**Supplementary Note: Sequence variants of a nanobody modelled against a DUF2087 domain-containing protein**

The target is a DUF2087 domain-containing protein from Alphaproteobacteria.

Target sequence: MSGLISEDGVVTRWPSRAADKTLVLDFLATKFEAGRDYAEREVNDILKRHHSFGDWALLRRELVESGRLQRDARVGRYWAPAPTS

Starting nanobody, numbered sequentially along the chain: QVKLEESGGGLVQAGGSLRLSCAASGRTSSIGIMGWFRQTPGKERELVAAINWNSGTTHYADSVKGRFTISRDNAKSTVYLQMNSLKPEDTAVYYCAAFVYGAPYPYWGPGTQVTVSS

Computed backbone of the complex, before any changes:
């Protein structure tokens, strides 16, 4: 598997270059509907379907820290912010 | 539903250039990423280049860095791949792909053949 994102829409590795990390996170963000509320298990299940290296906790953290997902840790809920115009 | 159509493929000698276009139609407002993949017989399609539709951030496979440039024209819902310094190993069917918010799988165009002769 040589490509960063496979033909089936699966991220094949967590890359070292910052620009490649940005592409991975932008791609994974497309898997969430804007404004929909997700439980942590639902986020994990989506991430498990779209990457192949078994580290959905890393990817979830990166999505939250970058603002691509929002999180309320007190209730364990996630949502994708609505895209600006 | 997004529909994609590639153009610009053909036969070119090694060292030459081609420019591919991919026009998107339908529900294009939800496109997040556009990209180009290529495929040789018996192998999976491999990512060549991708661009974030909104930010313009790009990514390239190592094999094409410095030779290929992806760009977009959001007003025309079109992505381009400028391919310079072509090599025989670049010979493949090139597919346009669109990754759409909320969709689990990408949309694909029918593909365009690029053949680089020595």
């Amino acid at each position: 598997m040589s490509g960063l994102i496979s033909e089936d829409g699966v991220v094949t590795r967590w890359p070292s270059r910052a620009a490649d990390k940005t592409l991975v996170l932008d791609f994974l963000a497309t898997k969430f509907e804007a404004g929909r509320d997700y439980a942590e298990r639902e986020v994990n299940d989506i991430l498990k379907r779209h990457h192949s290296f078994g580290d959905w906790a890393l990817l979830r953290r990166e999505l939250v820290e970058s603002g691509r997902l929002q999180r309320d840790a007190r209730v364990g809920r996630y949502w994708a912010p609505a895209p600006t115009s | 539903q997004v529909k994609l159509e590639e153009s610009g493929g053909g036969l070119v000698q090694a060292g030459g250039s081609l420019r591919l276009s991919c026009a998107a139609s339908g529900r294009t407002s939800s496109i997040g990423i556009m990209g180009w993949f290529r495929q040789t017989p018996g192998k999976e399609r491999e990512l060549v280049a991708a661009i974030n539709w909104n930010s313009g951030t790009t990514h390239y496979a190592d094999s094409v860095k410095g030779r290929f440039t992806i760009s977009r024209d959001n007003a025309k819902s079109t992505v381009y791949l400028q391919m310079n310094s072509l090599k025989p190993e670049d010979t493949a069917v090139y597919y346009c792909a669109a990754f759409v918010y909320g969709a689990p799988y990408p949309y694909w165009g029918p593909g365009t053949q690029v053949t680089v002769s020595s």

No binding was measured for any variant; the structures and the effects described here are all the output of a structure prediction model.

1. The first variant carries Y101D, in CDR3 of the starting nanobody, which is the current lead at this point. Y101 lies against target residues A29 and T30. The mutation is predicted to destabilize the complex strongly, and the starting nanobody remains the lead. D101 keeps only a marginal contact with T30. Elsewhere, binder R45 gains a salt bridge with target E7, while E44 loses its packing there. A likely reason is that a short, charged side chain cannot replace the broad contact surface of an aromatic ring.

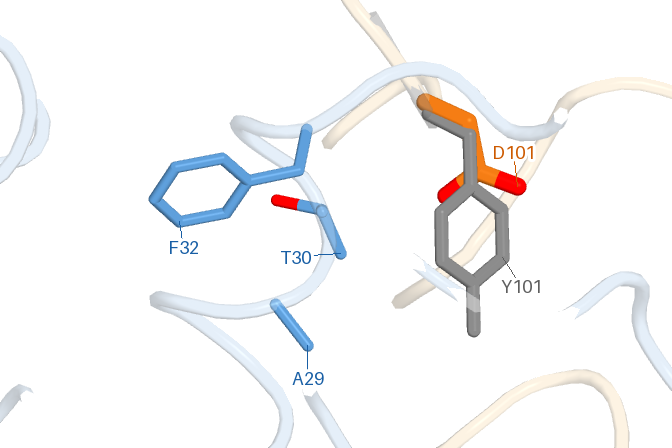
Close-up of Y101D with the old side chain in gray, the new one in orange and target residues A29, T30 and F32 in blue. These views use one predicted model apiece and draw its polar contacts as dashes; only those that persist from model to model count as bonds in the text.

2. The next variant tests I33G in CDR1. In the current lead, I33 packs against target D26 and F27. The variant ranks far worse, so I33 is retained. The model gives no reliable placement for G33 against the target. Glycine has no side chain, so the loss of isoleucine's hydrophobic contact with F27 probably accounts for at least part of the drop.

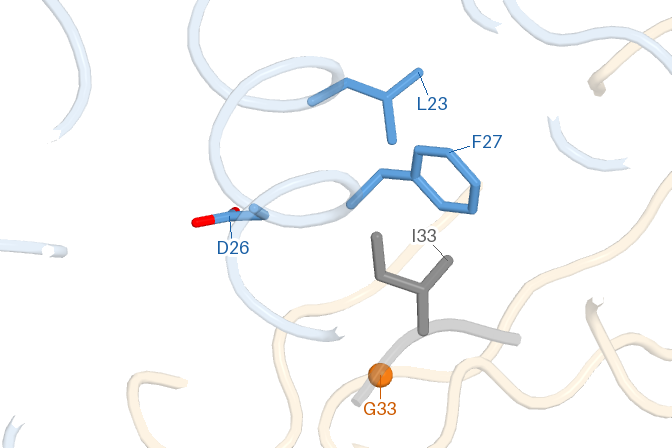
Close-up of I33G with target residues L23, D26 and F27.

3. A50L enlarges a CDR2 side chain. A50 makes a small hydrophobic contact with target L23. Predicted affinity increases, and the A50L variant becomes the current lead. L50 now packs on target I5, while binder L47 gains contacts with G3 and L4, and T57 gains one with L23. E44 no longer packs on E7. The larger aliphatic side chain probably suits this nonpolar part of the target better than alanine's single methyl group.

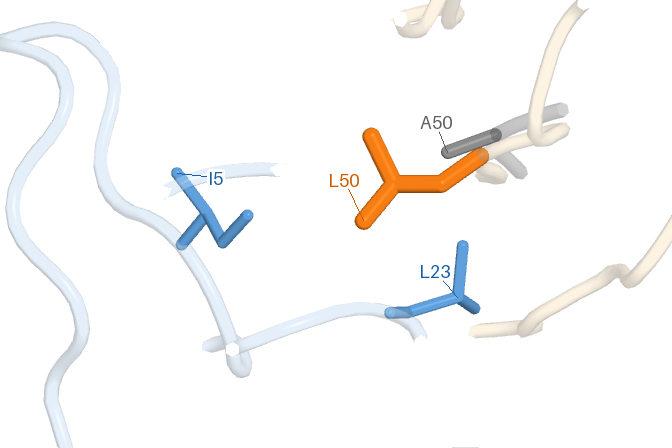
Close-up of A50L with target residues I5 and L23.

4. T57M is made in CDR2 of the new lead, where T57 touches target L23. The modelled interface neither improves nor deteriorates appreciably, and T57 stays. M57 reaches A19 and T22 as well as L23, so the longer side chain does make additional contacts. They bring no predicted gain, and the contacts alone do not show what offsets them.

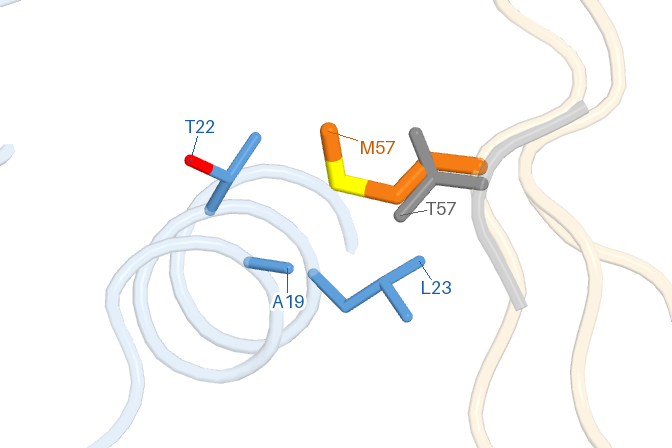
Close-up of T57M with target residues A19, T22 and L23.

5. F99L replaces an aromatic CDR3 residue with an aliphatic one. F99 packs on target F27 in the current lead. The variant is predicted to destabilize the complex by a large margin and is not carried forward. L99 still packs on F27, and binder H59 gains a contact with D20. Since the contact with F27 survives, its mere presence is evidently not enough; the loss of the flat aromatic ring is a plausible cause.

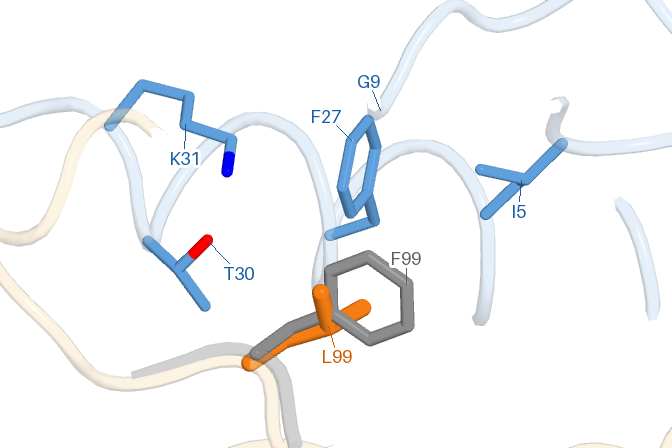
Close-up of F99L with target residues I5, G9, F27, T30 and K31.

6. T57S returns to CDR2 and the contact between T57 and target L23. This variant ranks worse than the current lead, which keeps its threonine. S57 sits only at the margin of L23, although H59 again picks up a contact with D20. Serine lacks threonine's methyl group, and that small loss of nonpolar surface beside a leucine may explain the result.

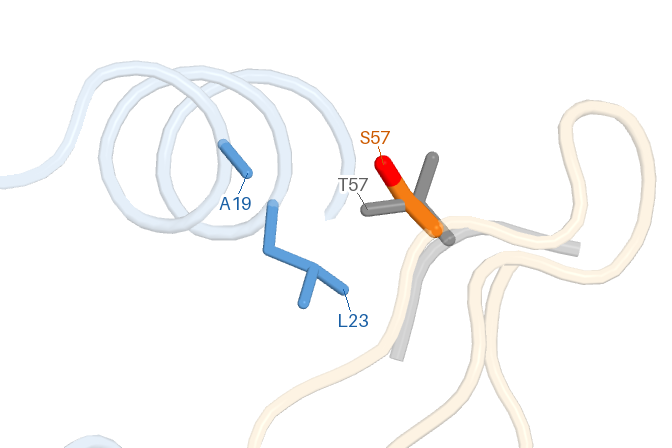
Close-up of T57S with target residues A19 and L23.

7. I33L exchanges one branched aliphatic residue for another in CDR1. In the current lead, I33 contacts target L23, D26 and F27. Predicted affinity is essentially unchanged, and I33 is kept. L33 holds on to D26 and F27 but not L23; H59 gains packing on D20, and L47 loses its contact with G3. The two side chains are similar in size and hydrophobicity, which fits the near-equal ranking.

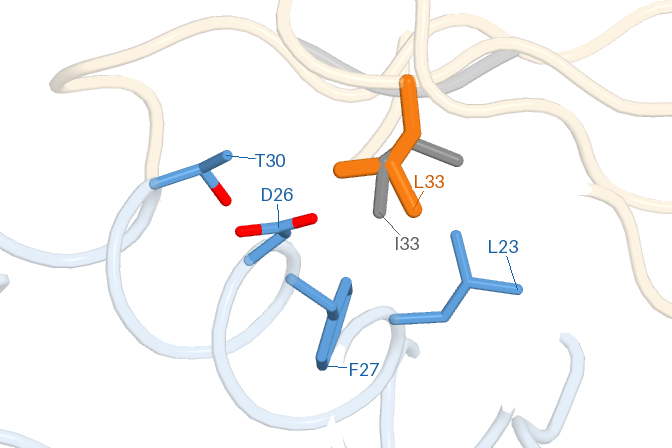
Close-up of I33L with target residues L23, D26, F27 and T30.

8. P104T alters the CDR3 loop. In the current lead, P104 lies at the edge of target K31 and H50, with little direct contact. The mutation is predicted to stabilize the complex, and the lead now carries A50L + P104T. The backbones of T104 and neighbouring A103 each form a hydrogen bond to K31. Threonine lacks proline's rigid ring, which may let this stretch of backbone settle more favourably against the target.

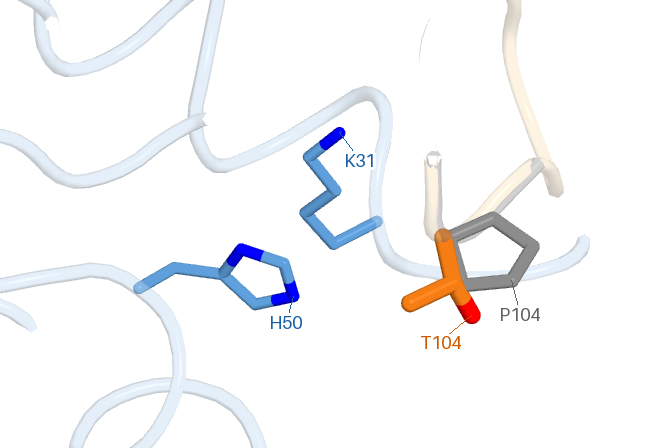
Close-up of P104T with target residues K31 and H50.

9. N54S is a change in CDR2 at a residue with no steady contact to the target. The variant ranks about level with the current lead, and N54 is retained. S54 also makes no steady contact. Exchanging one small polar side chain for another away from the interface would be expected to matter little.

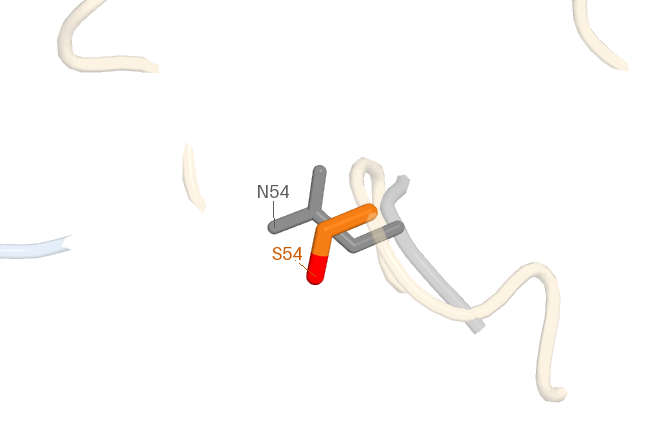
Close-up of N54S, where no target residue is close enough to be drawn.

10. V100F places a large aromatic group in CDR3, next to F99. The valine it replaces only grazes target T30. The modelled interface deteriorates severely, and V100 stays in the lead. F100 comes no closer to T30 than valine did, while H59 gains packing on L23 and T57 loses it. These contact changes do not explain so large an effect; poor accommodation of the added bulk within the loop is one possibility.

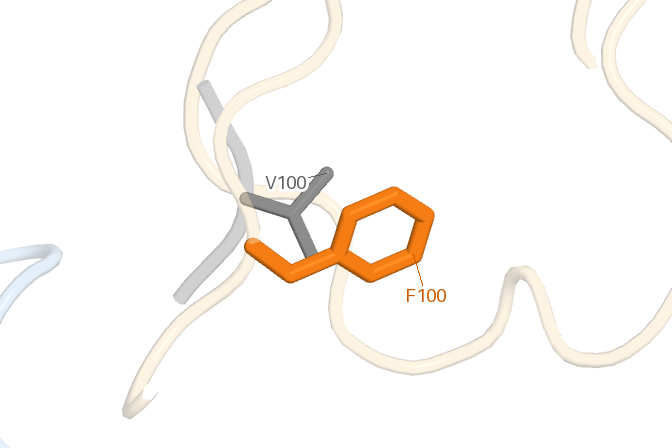
Close-up of V100F, where no target residue is close enough to be drawn.

11. V100L tests a smaller enlargement at the same CDR3 position, again starting from a valine at the fringe of target T30. It is predicted to destabilize the complex, and the lead is unchanged. L100 remains at that fringe, and T57 loses its packing on L23. The drop is less severe than with phenylalanine, which is consistent with a limit on size here, though the contacts do not establish one.

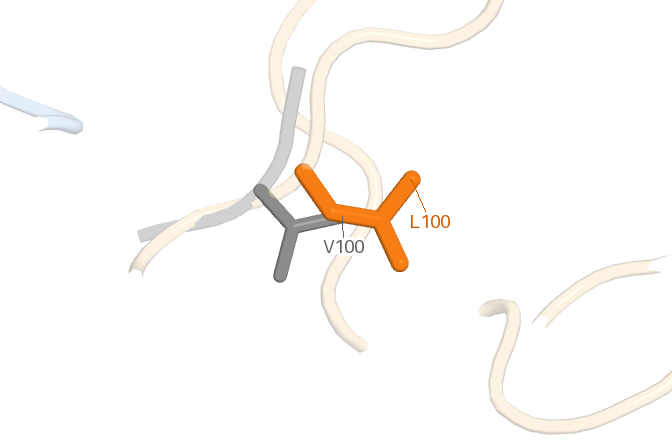
Close-up of V100L, where no target residue is close enough to be drawn.

12. L50A reverses the earlier CDR2 change while leaving P104T in place. In the current lead, L50 packs on target I5. Predicted affinity decreases, and L50 is kept. A50 has only a slight contact with L23. Three other contacts disappear: F37 with S6, L47 with L4, and T57 with L23. N54 gains packing on T84 and H59 on L23. The result mirrors that of A50L and again suggests that alanine offers too little nonpolar surface.

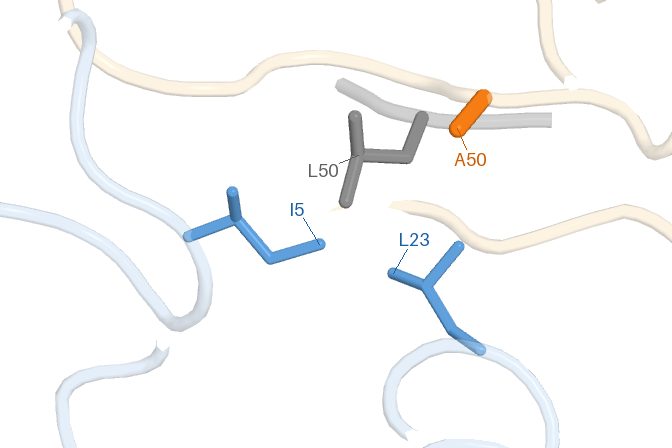
Close-up of L50A with target residues I5 and L23.

13. G102Y adds a large side chain to a CDR3 glycine whose backbone hydrogen-bonds with the backbone of target T30. The variant ranks worse, so the glycine remains. Y102 preserves that hydrogen bond and packs on K31 and E33. F99 gains contacts with I5 and G9, and P106 with D8, but I33 loses D26 and Y101 loses A29 and P83. The bulky ring may fit poorly here despite the contacts it adds.

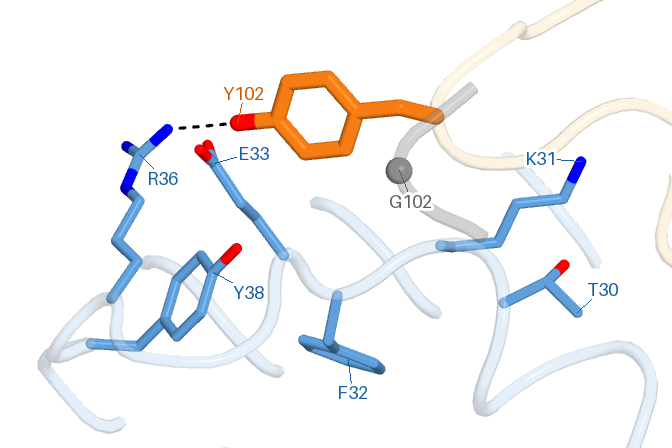
Close-up of G102Y with target residues T30, K31, F32, E33, R36 and Y38.

14. F99L is examined again, now in the A50L + P104T background. As before, F99 packs on target F27. The complex is once more predicted to be strongly destabilized, and F99 is retained. L99 keeps its contact with F27, and no other contact changes accompany it. The same outcome in two backgrounds strengthens the inference that leucine does not replace the aromatic ring.

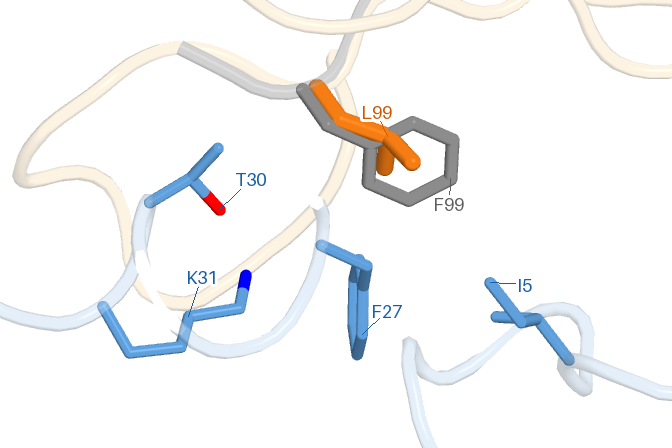
Close-up of F99L with target residues I5, F27, T30 and K31.

15. I33Y introduces an aromatic residue into CDR1, where I33 packs on target D26 and F27. This variant ranks worse than the current lead and is set aside. Y33 touches more of the target, namely L23, D26, F27 and T30. However, N52 loses its hydrogen bond to D26, and T57 its packing on L23; L47 exchanges L4 for I5, and H59 gains L23. The larger, more polar side chain may disturb its surroundings.

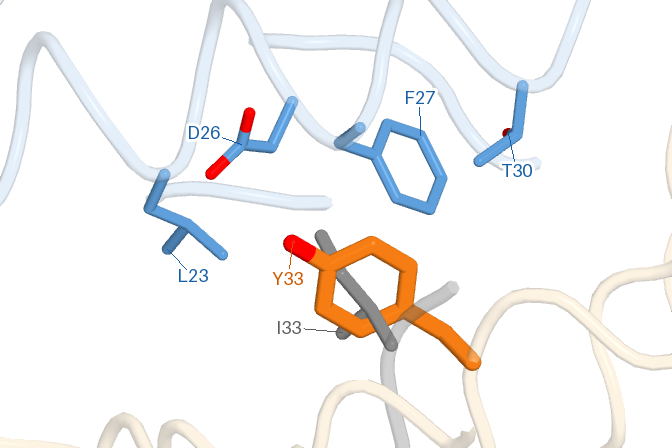
Close-up of I33Y with target residues L23, D26, F27 and T30.

16. Y101R substitutes a long, positively charged side chain in CDR3. In the current lead, Y101 packs on target A29, T30 and P83. The modelled interface deteriorates, and the tyrosine stays. R101 retains only T30, although F99 gains a contact with I5. Arginine has length but no aromatic ring, and its charge is poorly matched to the alanine and proline that tyrosine had covered.

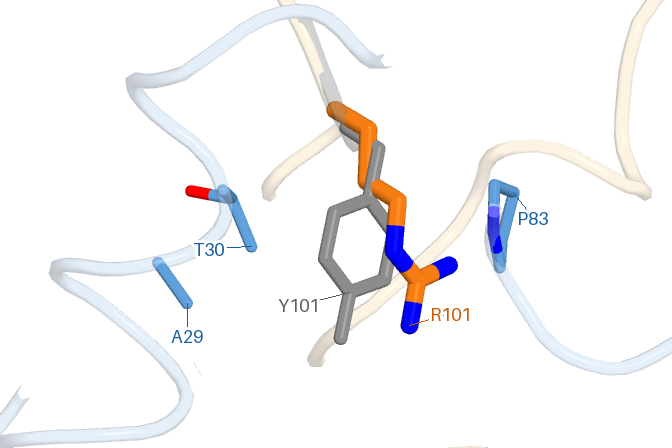
Close-up of Y101R with target residues A29, T30 and P83.

17. F99G removes the CDR3 side chain that packs on target F27. Predicted affinity decreases sharply, and the lead keeps F99. G99 lies at the edge of T30 and no longer packs on F27. P106 gains a contact with G9, I33 loses D26, and the unfavourable proximity of E44 to E7 is relieved. Losing the entire hydrophobic ring probably outweighs that relief.

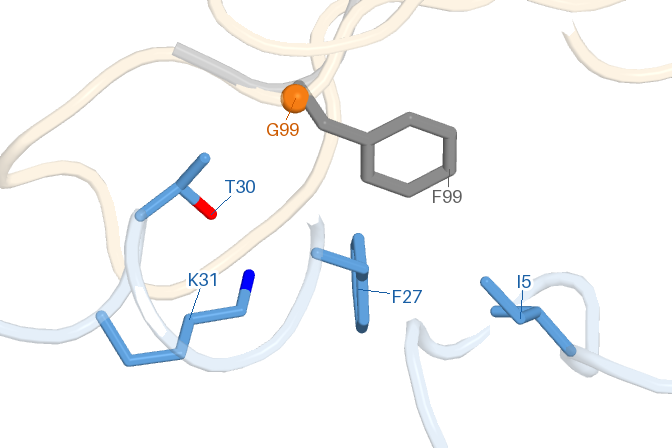
Close-up of F99G with target residues I5, F27, T30 and K31.

18. G102V places a compact, branched side chain at the CDR3 glycine that pairs with target T30 through its backbone. The variant ranks worse, and G102 is retained. V102 keeps the backbone hydrogen bond and packs on E33, while F99 gains I5. Y101 loses A29 and P83, and the T104 backbone loses its hydrogen bond to K31. The short side chain gains little surface, which may not repay the lost hydrogen bond.

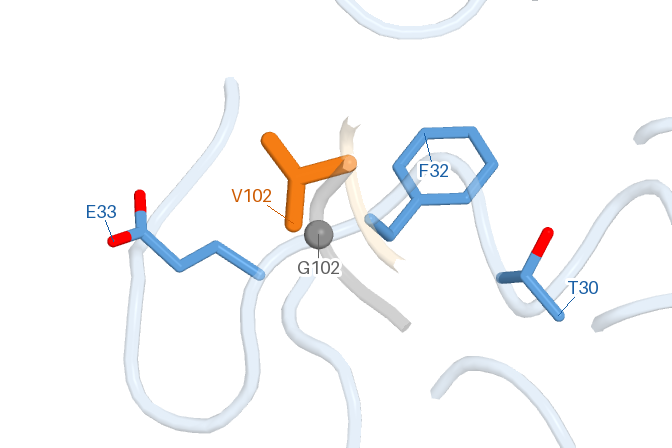
Close-up of G102V with target residues T30, F32 and E33.

19. G102L tests a longer aliphatic side chain at the same glycine, still hydrogen-bonded through its backbone to target T30. The mutation is predicted to stabilize the complex, and the variant becomes the current lead. L102 keeps that bond and packs on K31, F32 and E33. F99 gains I5, and the Y101 side chain hydrogen-bonds to the backbone of A34, although Y101 loses A29 and P83, and I33 loses D26. Leucine's flexible, nonpolar side chain probably suits F32, which neither tyrosine nor valine packs against.

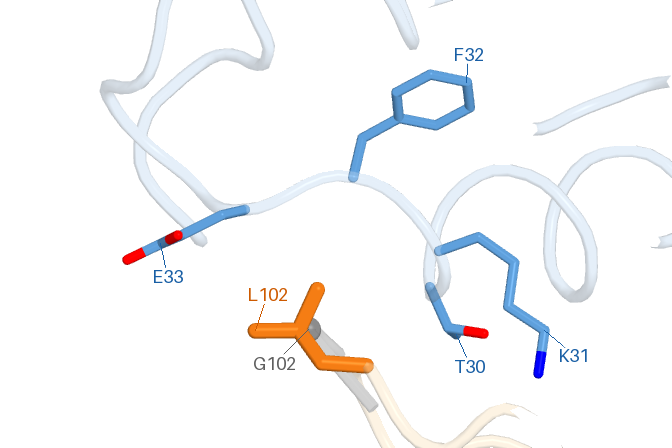
Close-up of G102L with target residues T30, K31, F32 and E33.

The best design overall is therefore A50L + P104T + G102L, which ranks far better than the starting nanobody and has a confidently modelled interface.

Final nanobody: QVKLEESGGGLVQAGGSLRLSCAASGRTSSIGIMGWFRQTPGKERELVALINWNSGTTHYADSVKGRFTISRDNAKSTVYLQMNSLKPEDTAVYYCAAFVYLATYPYWGPGTQVTVSS

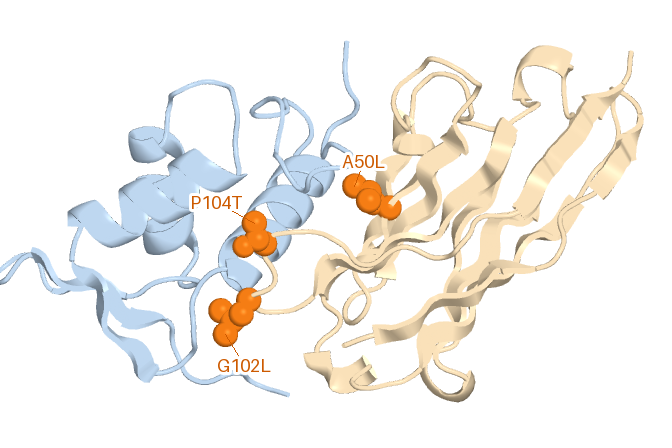
The whole final complex, with the target in pale blue, the binder in pale orange and the side chains that differ from the start shown as orange spheres.

What the predictions favor for this target is a largely hydrophobic binder surface supported by backbone hydrogen bonds. In CDR3, position 99 calls for phenylalanine, packed on target F27; leucine and glycine both fare far worse. Position 101 favors tyrosine over aspartate or arginine. At position 102, leucine is preferred to glycine, valine and tyrosine, so added size helps only in the right shape. Threonine is favored over proline at position 104, near K31. Valine is best kept at position 100, where larger residues rank worse for reasons the contacts leave open.

In CDR1, position 33 needs a medium-sized aliphatic residue: isoleucine and leucine are nearly equivalent, whereas glycine and tyrosine are worse. In CDR2, position 50 favors leucine over alanine beside I5 and L23. Position 57 accepts threonine or methionine, but serine appears too small. Position 54 tolerates serine in place of asparagine.

Extra contacts alone are a poor guide, since I33Y and G102Y both gain them and rank worse. Some features remain untested: the hydrogen bonds from N52 to D26 and from H59 to D20 seem worth preserving, while E44 near E7 and K65 near R17 place like charges close together and may be unfavourable.